# A minibinder for a PTS subunit IIA

The starting design is a 77-residue minibinder that lays its third and fourth helices against a helical face of the target, the PTS lactose/cellobiose transporter subunit IIA from Entomospira.

Target sequence: MSEELNLEEAIFTIIASAGEARGKVFEAMSLAEAGKIGEAKARYAEADTELHAAHKIQTGFIQQESGGNPVEISMLFLHAQDHLMTAISEKALTEKIINLHAKVADLDARLRALEGK

Starting design: GYEEVIEAAKELFKGDKELYEEFIDKLENGAENIKELIRVIYKRFKKKGSEVEKDVIKLLDLVTDWRMENYARKRAQ

In silico complex, binder last:
Amino acid sequence: MSEELNLEEAIFTIIASAGEARGKVFEAMSLAEAGKIGEAKARYAEADTELHAAHKIQTGFIQQESGGNPVEISMLFLHAQDHLMTAISEKALTEKIINLHAKVADLDARLRALEGK
Amino acid sequence: GYEEVIEAAKELFKGDKELYEEFIDKLENGAENIKELIRVIYKRFKKKGSEVEKDVIKLLDLVTDWRMENYARKRAQ
């Protein structure tokens, strides 16, 4: 699978994998907001795996270009990069949001214990 | 929103009723994996090439945004 991908197929694969990663991180955020921290972390890990797959395809193009084999750049190619970068940014923020909700859930449990709940 | 996705899909798939129906079926039957929707869009791009590039980009963005909103709504309920 280290062979050169068809550029169009790679573009759509990046967009698809980035889109799936984005969906999973938004799901993780919703689970964290509901206090389901374990489930949130599981969905986050799935998103991370999916995004890694998309990033690997991008890295392949960077290596191909550096090796003197020009990659044709189209608006669709640039768009795929935008989807990938957006997903990367959203994943990074999602990790912090999940950690924050984990702290809130812990503090809430400790407060309830003090109140005799 | 949904209406915008449908309008963009009608434009992209104009002239290919079967592919349009495949896209709508996957959209309405709750494809949890956005990849299936994007695969149908890719099928259209393979047939038409760069002449539909603008329509492809528009639908990709609308589908992605709409599905993100629906993922969040579904899971929170």
């Amino acid at each position: 699978m280290s062979e050169e991908l068809n550029l169009e197929e790679a573009i759509f694969t990046i967009i698809a994998s980035a889109g799936e990663a984005r969906g999973k991180v938004f799901e993780a955020m919703s689970l964290a907001e509901a206090g389901k921290i374990g489930e949130a972390k599981a969905r986050y890990a799935e998103a991370d795996t999916e995004l890694h797959a998309a990033h690997k395809i991008q890295t392949g193009f960077i290596q191909q270009e550096s090796g003197g084999n020009p990659v044709e750049i189209s608006m669709l190619f640039l768009h795929a990069q935008d989807h990938l970068m957006t997903a990367i940014s959203e994943k990074a923020l999602t990790e912090k949001i999940i950690n924050l909700h984990a702290k809130v859930a812990d503090l809430d449990a400790r407060l309830r214990a003090l109140e005799g709940k | 929103g949904y209406e915008e996705v449908i309008e963009a899909a009608k434009e992209l798939f104009k002239g290919d009723k079967e592919l349009y129906e495949e896209f709508i079926d996957k959209l309405e039957n709750g494809a949890e994996n956005i990849k299936e929707l994007i695969r149908v869009i890719y099928k259209r791009f393979k047939k038409k090439g760069s002449e539909v590039e603008k329509d492809v980009i528009k639908l990709l963005d609308l589908v992605t945004d709409w599905r993100m909103e629906n993922y969040a709504r579904k899971r929170a309920q």

Binder helix 3 covers the target from E8 to E20, while helix 4 runs past target L76, H79 and H83 toward F26 and E27. All structures and outcomes here are computed, and none has been tested by experiment. Substitutions are always in the binder, and they come in pairs, so neither can take sole credit or blame.

## Along the two helices

Round 1 makes Y42L and Y71F. Y42 rests on target E8, E9 and F12 and hydrogen-bonds to the E9 backbone; Y71 touches target G23 and bonds to E20. Would this be a poorer binder in the model?

Result: Yes, it is predicted to be poorer. Both new side chains keep similar neighbours but lack hydroxyls, and the lost hydrogen bonds probably matter.

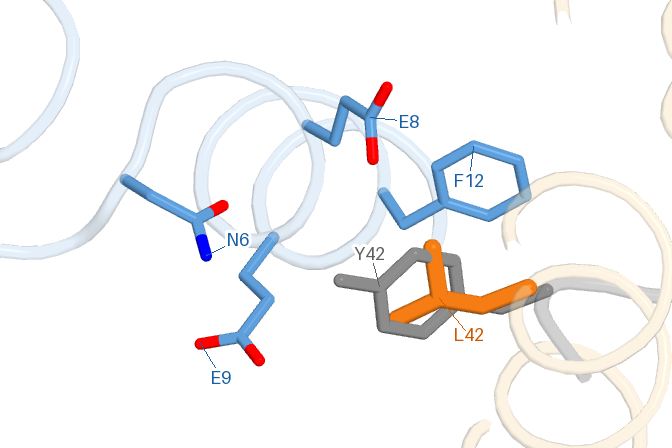
Y42L beside target E8, E9 and F12, with the old side chain gray, the new one orange and target residues blue. Each close-up shows one of several predicted models, with close polar atoms joined by dashes; the discussion ignores those that don't recur across predictions.

Round 2 makes N33R and E53K. N33 grazes target E20, and E53 lies against target L76, bonding to its backbone. Would these disrupt modelled binding?

Result: Yes, predicted binding suffers. R33 gains a salt bridge to target E20, but K53 loses the backbone bond, perhaps because lysine cannot accept a hydrogen bond as glutamate can.

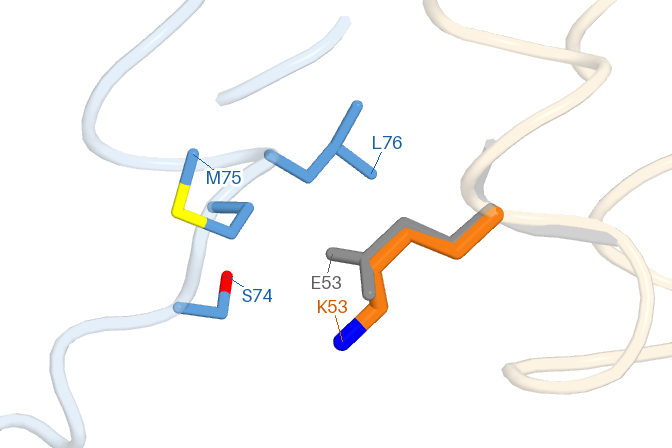
E53K beside target S74, M75 and L76.

Round 3 makes I38L and T64Y. I38 sits on target I15 and A16, and T64 on target H83. Is the binder predicted to get stickier?

Result: No, far less sticky in the model, which finds no reliable placement for it. Tyrosine's bulk may crowd the interface, though no contacts are available to confirm this.

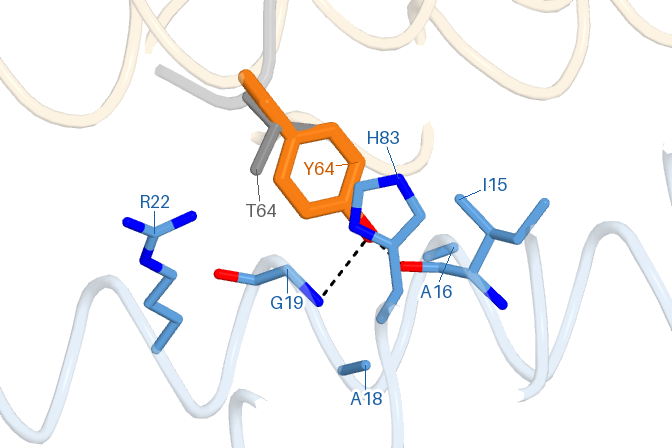
T64Y among target I15, G19, R22 and H83.

## Around target F12 and the histidines

Round 4 makes Y42A and D61R. Y42 covers target E8, E9 and F12, while D61 hydrogen-bonds to target H79 and H83. Is predicted binding stronger or weaker than the running best's?

Result: Much weaker, by prediction, and the binding geometry becomes uncertain. Alanine presumably leaves target F12 exposed, and arginine may suit the histidines poorly.

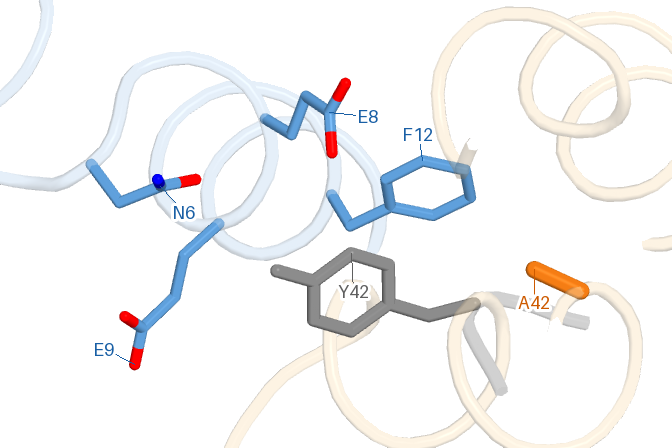
Y42A near target E8, E9 and F12, with the variant laid onto the earlier design's pose.

Round 5 makes Y42V and D61L, replacing the same partners of target F12 and the histidines. If the budget covers only predicted improvements, does this qualify?

Result: It doesn't; computed binding falls sharply, again without a dependable pose. Valine probably replaces too little of the ring, and leucine's share is unclear.

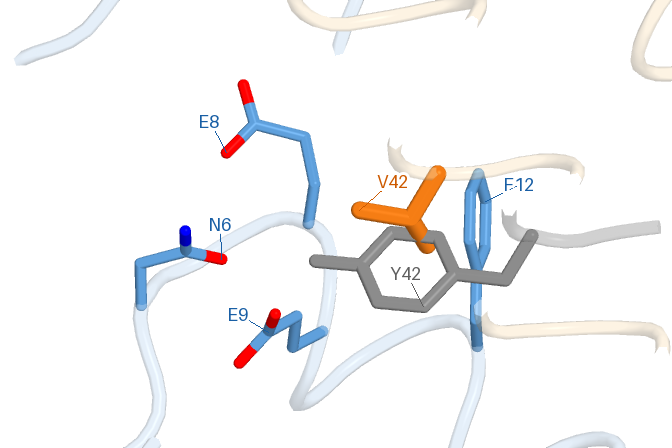
Y42V near target E8, E9 and F12.

Round 6 makes T64E and R67W. T64 touches target H83, and R67 has no steady partner. Should we expect a poorer binder?

Result: No, a better one is predicted. E64 forms a salt bridge with target R22 and a hydrogen bond with H83, while W67 only brushes target G23. An acid plausibly suits this basic patch. Both substitutions join the running best.

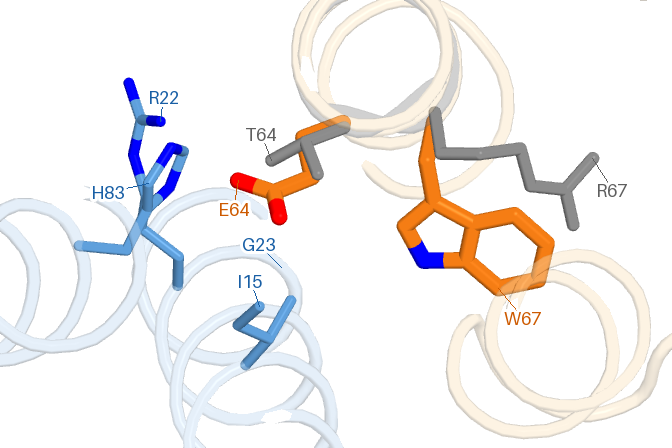
T64E and R67W with target R22, G23 and H83.

Round 7 makes I38V and F45Y. I38 contacts target I15 and A16; F45 contacts target E8, F12 and L76. Is binding expected to be disrupted?

Result: No, predicted binding looks undisturbed. V38 keeps only target A16, and Y45 keeps all the ring's partners, which may explain the tolerance. Neither is adopted.

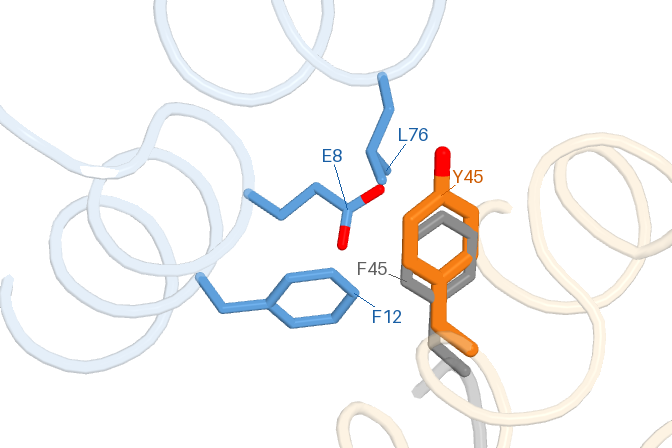
F45Y against target E8, F12 and L76.

## Around target R22 and its neighbours

Round 8 makes M68V and R73I. M68 lies on target R22 and F26, and R73 makes no lasting contact. Does the modelled binder become stickier?

Result: Yes, it is predicted to be stickier. V68 keeps both partners and I73 reaches target F26. Binder D65 now pairs with target R22, and A72 meets target G23. Compact hydrophobic side chains may let the helix settle closer. Both are carried forward.

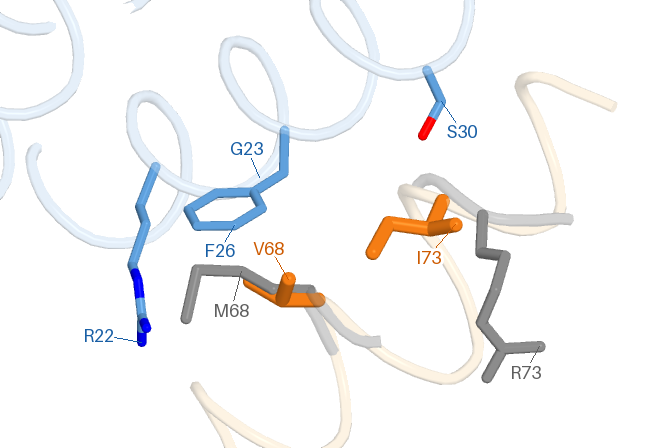
M68V and R73I near target R22, G23 and F26.

Round 9 makes E64D and R75Q. E64 touches target G19 and R22 and bonds to H83; R75 pairs with target E27 but sits near positively charged K24. Stronger or weaker in the model?

Result: Neither; predicted binding is on par with the running best, which stays. D64 forms a salt bridge with target R22, suggesting either acid serves. Q75 loses an attraction and a repulsion, which may cancel.

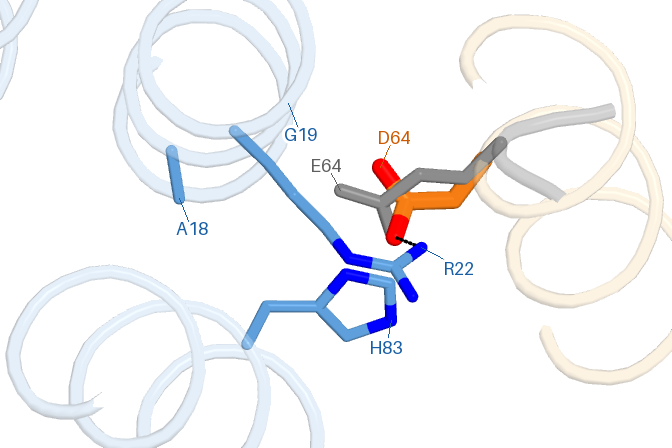
E64D beside target G19, R22 and H83.

Round 10 makes N33S and D61M. N33 skims target E20, and D61 bonds to target H79 and H83. Does this earn a place in a budget for predicted gains?

Result: It qualifies; computed binding goes up. S33 hydrogen-bonds to target E20. M61 hardly reaches target H79, but binder E64 now bonds to that histidine in place of H83, perhaps making the aspartate dispensable. Both are kept.

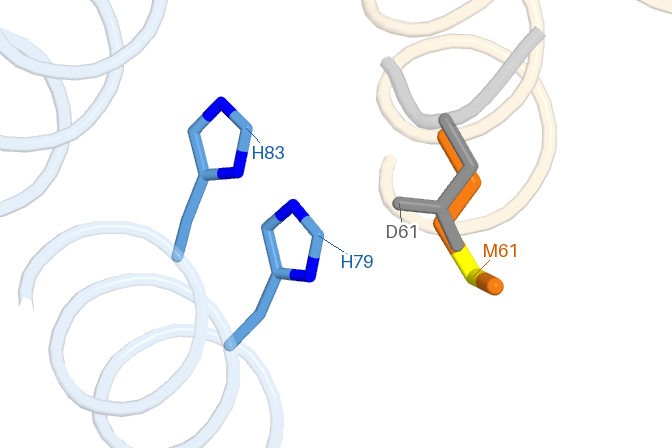
D61M near target H79 and H83.

Round 11 makes I41K and D65F. I41 lightly touches target F12, and D65 pairs with target R22. Would the model show a poorer binder?

Result: Yes, a far poorer one is predicted, with no trustworthy pose. Phenylalanine cannot make the salt bridge, and lysine brings charge beside a hydrophobic patch; either could be responsible.

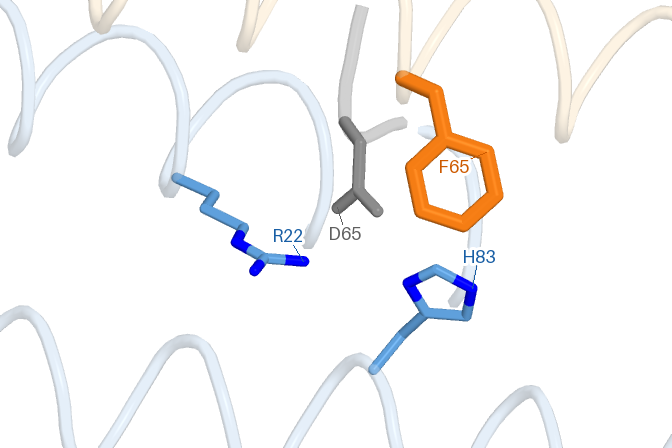
D65F near target R22 and H83.

Round 12 makes E64I and D65W. E64 bonds to target H79 and rests on H83, while D65 pairs with target R22. Would these disrupt predicted binding?

Result: Yes, modelled binding is badly disrupted. I64 makes only glancing contacts, and W65 leans on target F26. Hydrophobic contact apparently cannot replace the acids here.

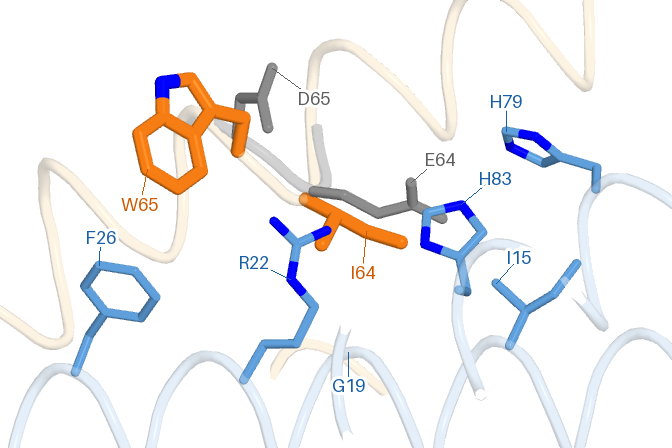
E64I and D65W among target R22, F26, H79 and H83.

## Across the helical face

Round 13 makes Y42K and F45N. Both old rings touch target E8 and F12, with Y42 also reaching target E9 and F45 target L76. Is a stickier binder expected?

Result: No, a less sticky one is predicted. K42 pairs with target E9 and N45 bonds to target E8. Both still touch F12, but binder V56 no longer does. The polar links seem not to repay the lost aromatic packing.

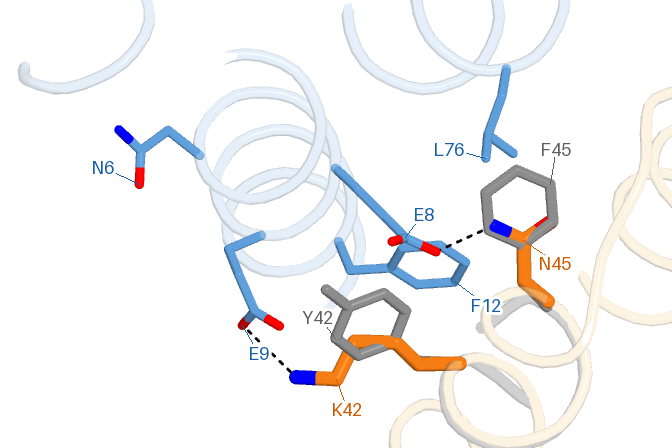
Y42K and F45N beside target E8, E9, F12 and L76.

Round 14 makes K35R and A76M. K35 lies across target A16 and E20 and pairs with E50; A76 touches target E27 and L31. Is the variant computed to be stronger or weaker?

Result: Weaker, in the prediction. R35 keeps the salt bridge and bonds to target S17, but leaves A16 and E20. M76 finds no steady partner, and binder A72 loses target G23. Both larger side chains may fit less snugly.

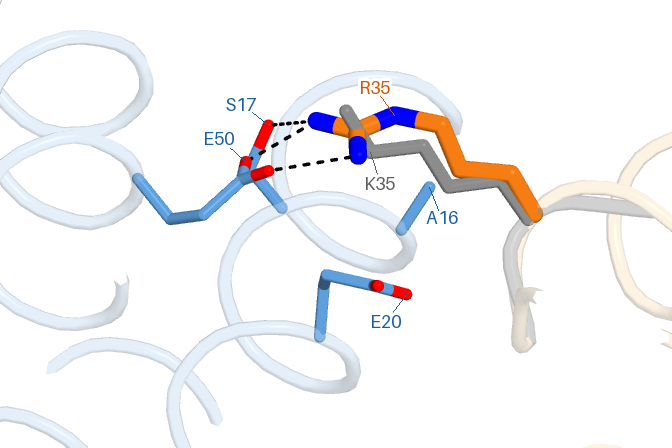
K35R with target A16, S17, E20 and E50.

Round 15 makes K35N and L60T. K35 contacts target A16, E20 and E50, and L60 sits against target I15 and H79. Does this merit funding as a predicted improvement?

Result: It doesn't; modelled binding drops steeply. N35 keeps only target A16. T60 still touches target I15 and bonds to H79, while binder E64 loses its bond there. The missing salt bridge and reduced hydrophobic bulk are plausible causes.

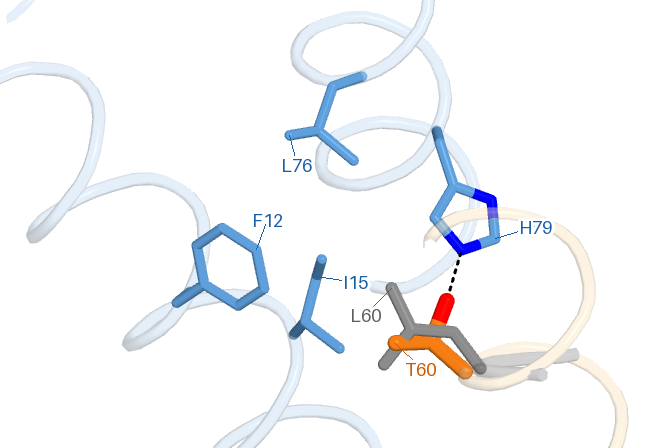
L60T near target F12, I15, L76 and H79.

Round 16 makes E64Q and D65E. E64 engages target H79 and H83, and D65 pairs with target R22. Is a poorer binder expected?

Result: Yes, the prediction is poorer. Q64 bonds to the target G19 backbone instead of H79, and E65 holds no steady contact. Charge at 64 and length at 65 may both matter.

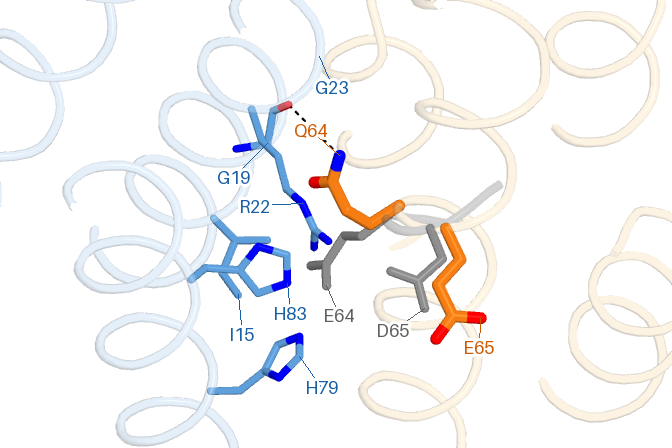
E64Q and D65E among target G19, R22, H79 and H83.

Round 17 makes Y42L and V68I. Y42 covers target E8, E9 and F12, and V68 touches target R22 and F26. Does the model find binding disrupted?

Result: Yes, predicted binding weakens. I68 keeps its partners, whereas L42 retains only target F12 and loses the backbone bond. As in round 1, removing the tyrosine is a likely cause.

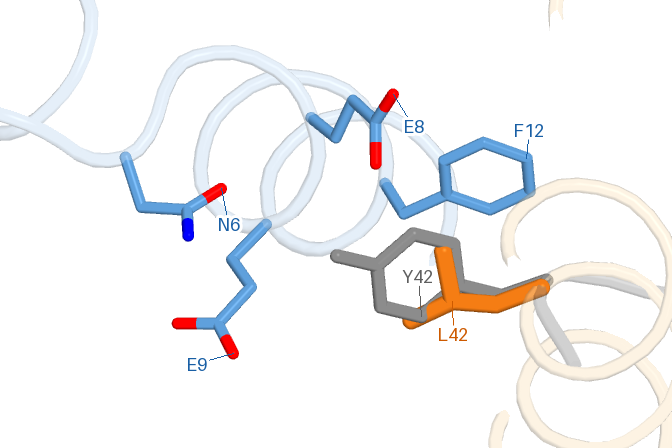
Y42L beside target E8, E9 and F12.

## What this target wants

The best design comes from round 10 and carries N33S, D61M, T64E, R67W, M68V and R73I. It is predicted to bind far better than the start, with a confidently modelled interface.

Final design: GYEEVIEAAKELFKGDKELYEEFIDKLENGAESIKELIRVIYKRFKKKGSEVEKDVIKLLMLVEDWWVENYAIKRAQ

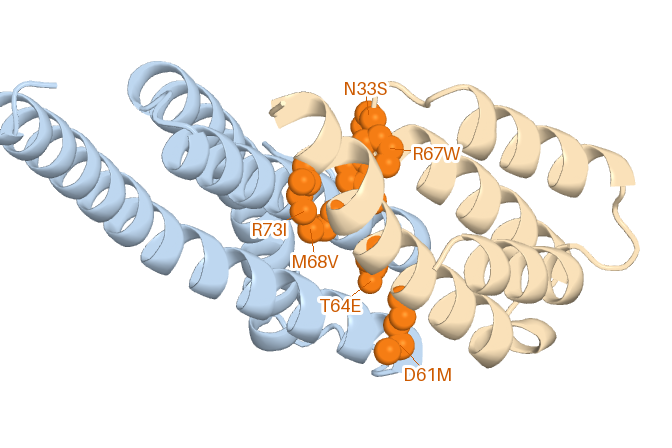
The final complex, with the target pale blue, the binder pale orange and side chains that differ from the start as orange spheres.

The predictions favor aromatic cover for target F12: tyrosine at binder position 42, which also bonds to the E9 backbone, and phenylalanine or tyrosine at 45. Hydrophobic binder residues I38, V56, I57 and L60 extend that patch over target I15, A16, M75 and L76.

Around it, they favor S33 for target E20, K35 for target E50, and E53 for the backbone of target M75 and L76. Target R22, H79 and H83 appear to want an acid at binder position 64 and aspartate at 65. Beyond them, compact V68, A72 and A76 suit the target surface from G23 to L31.

The predictions argue against replacing Y42 or K35, removing the acids at 53, 64 or 65, and placing large rings at 64 or 65. A new salt bridge or hydrogen bond is no guarantee of a predicted gain when existing contacts are given up for it.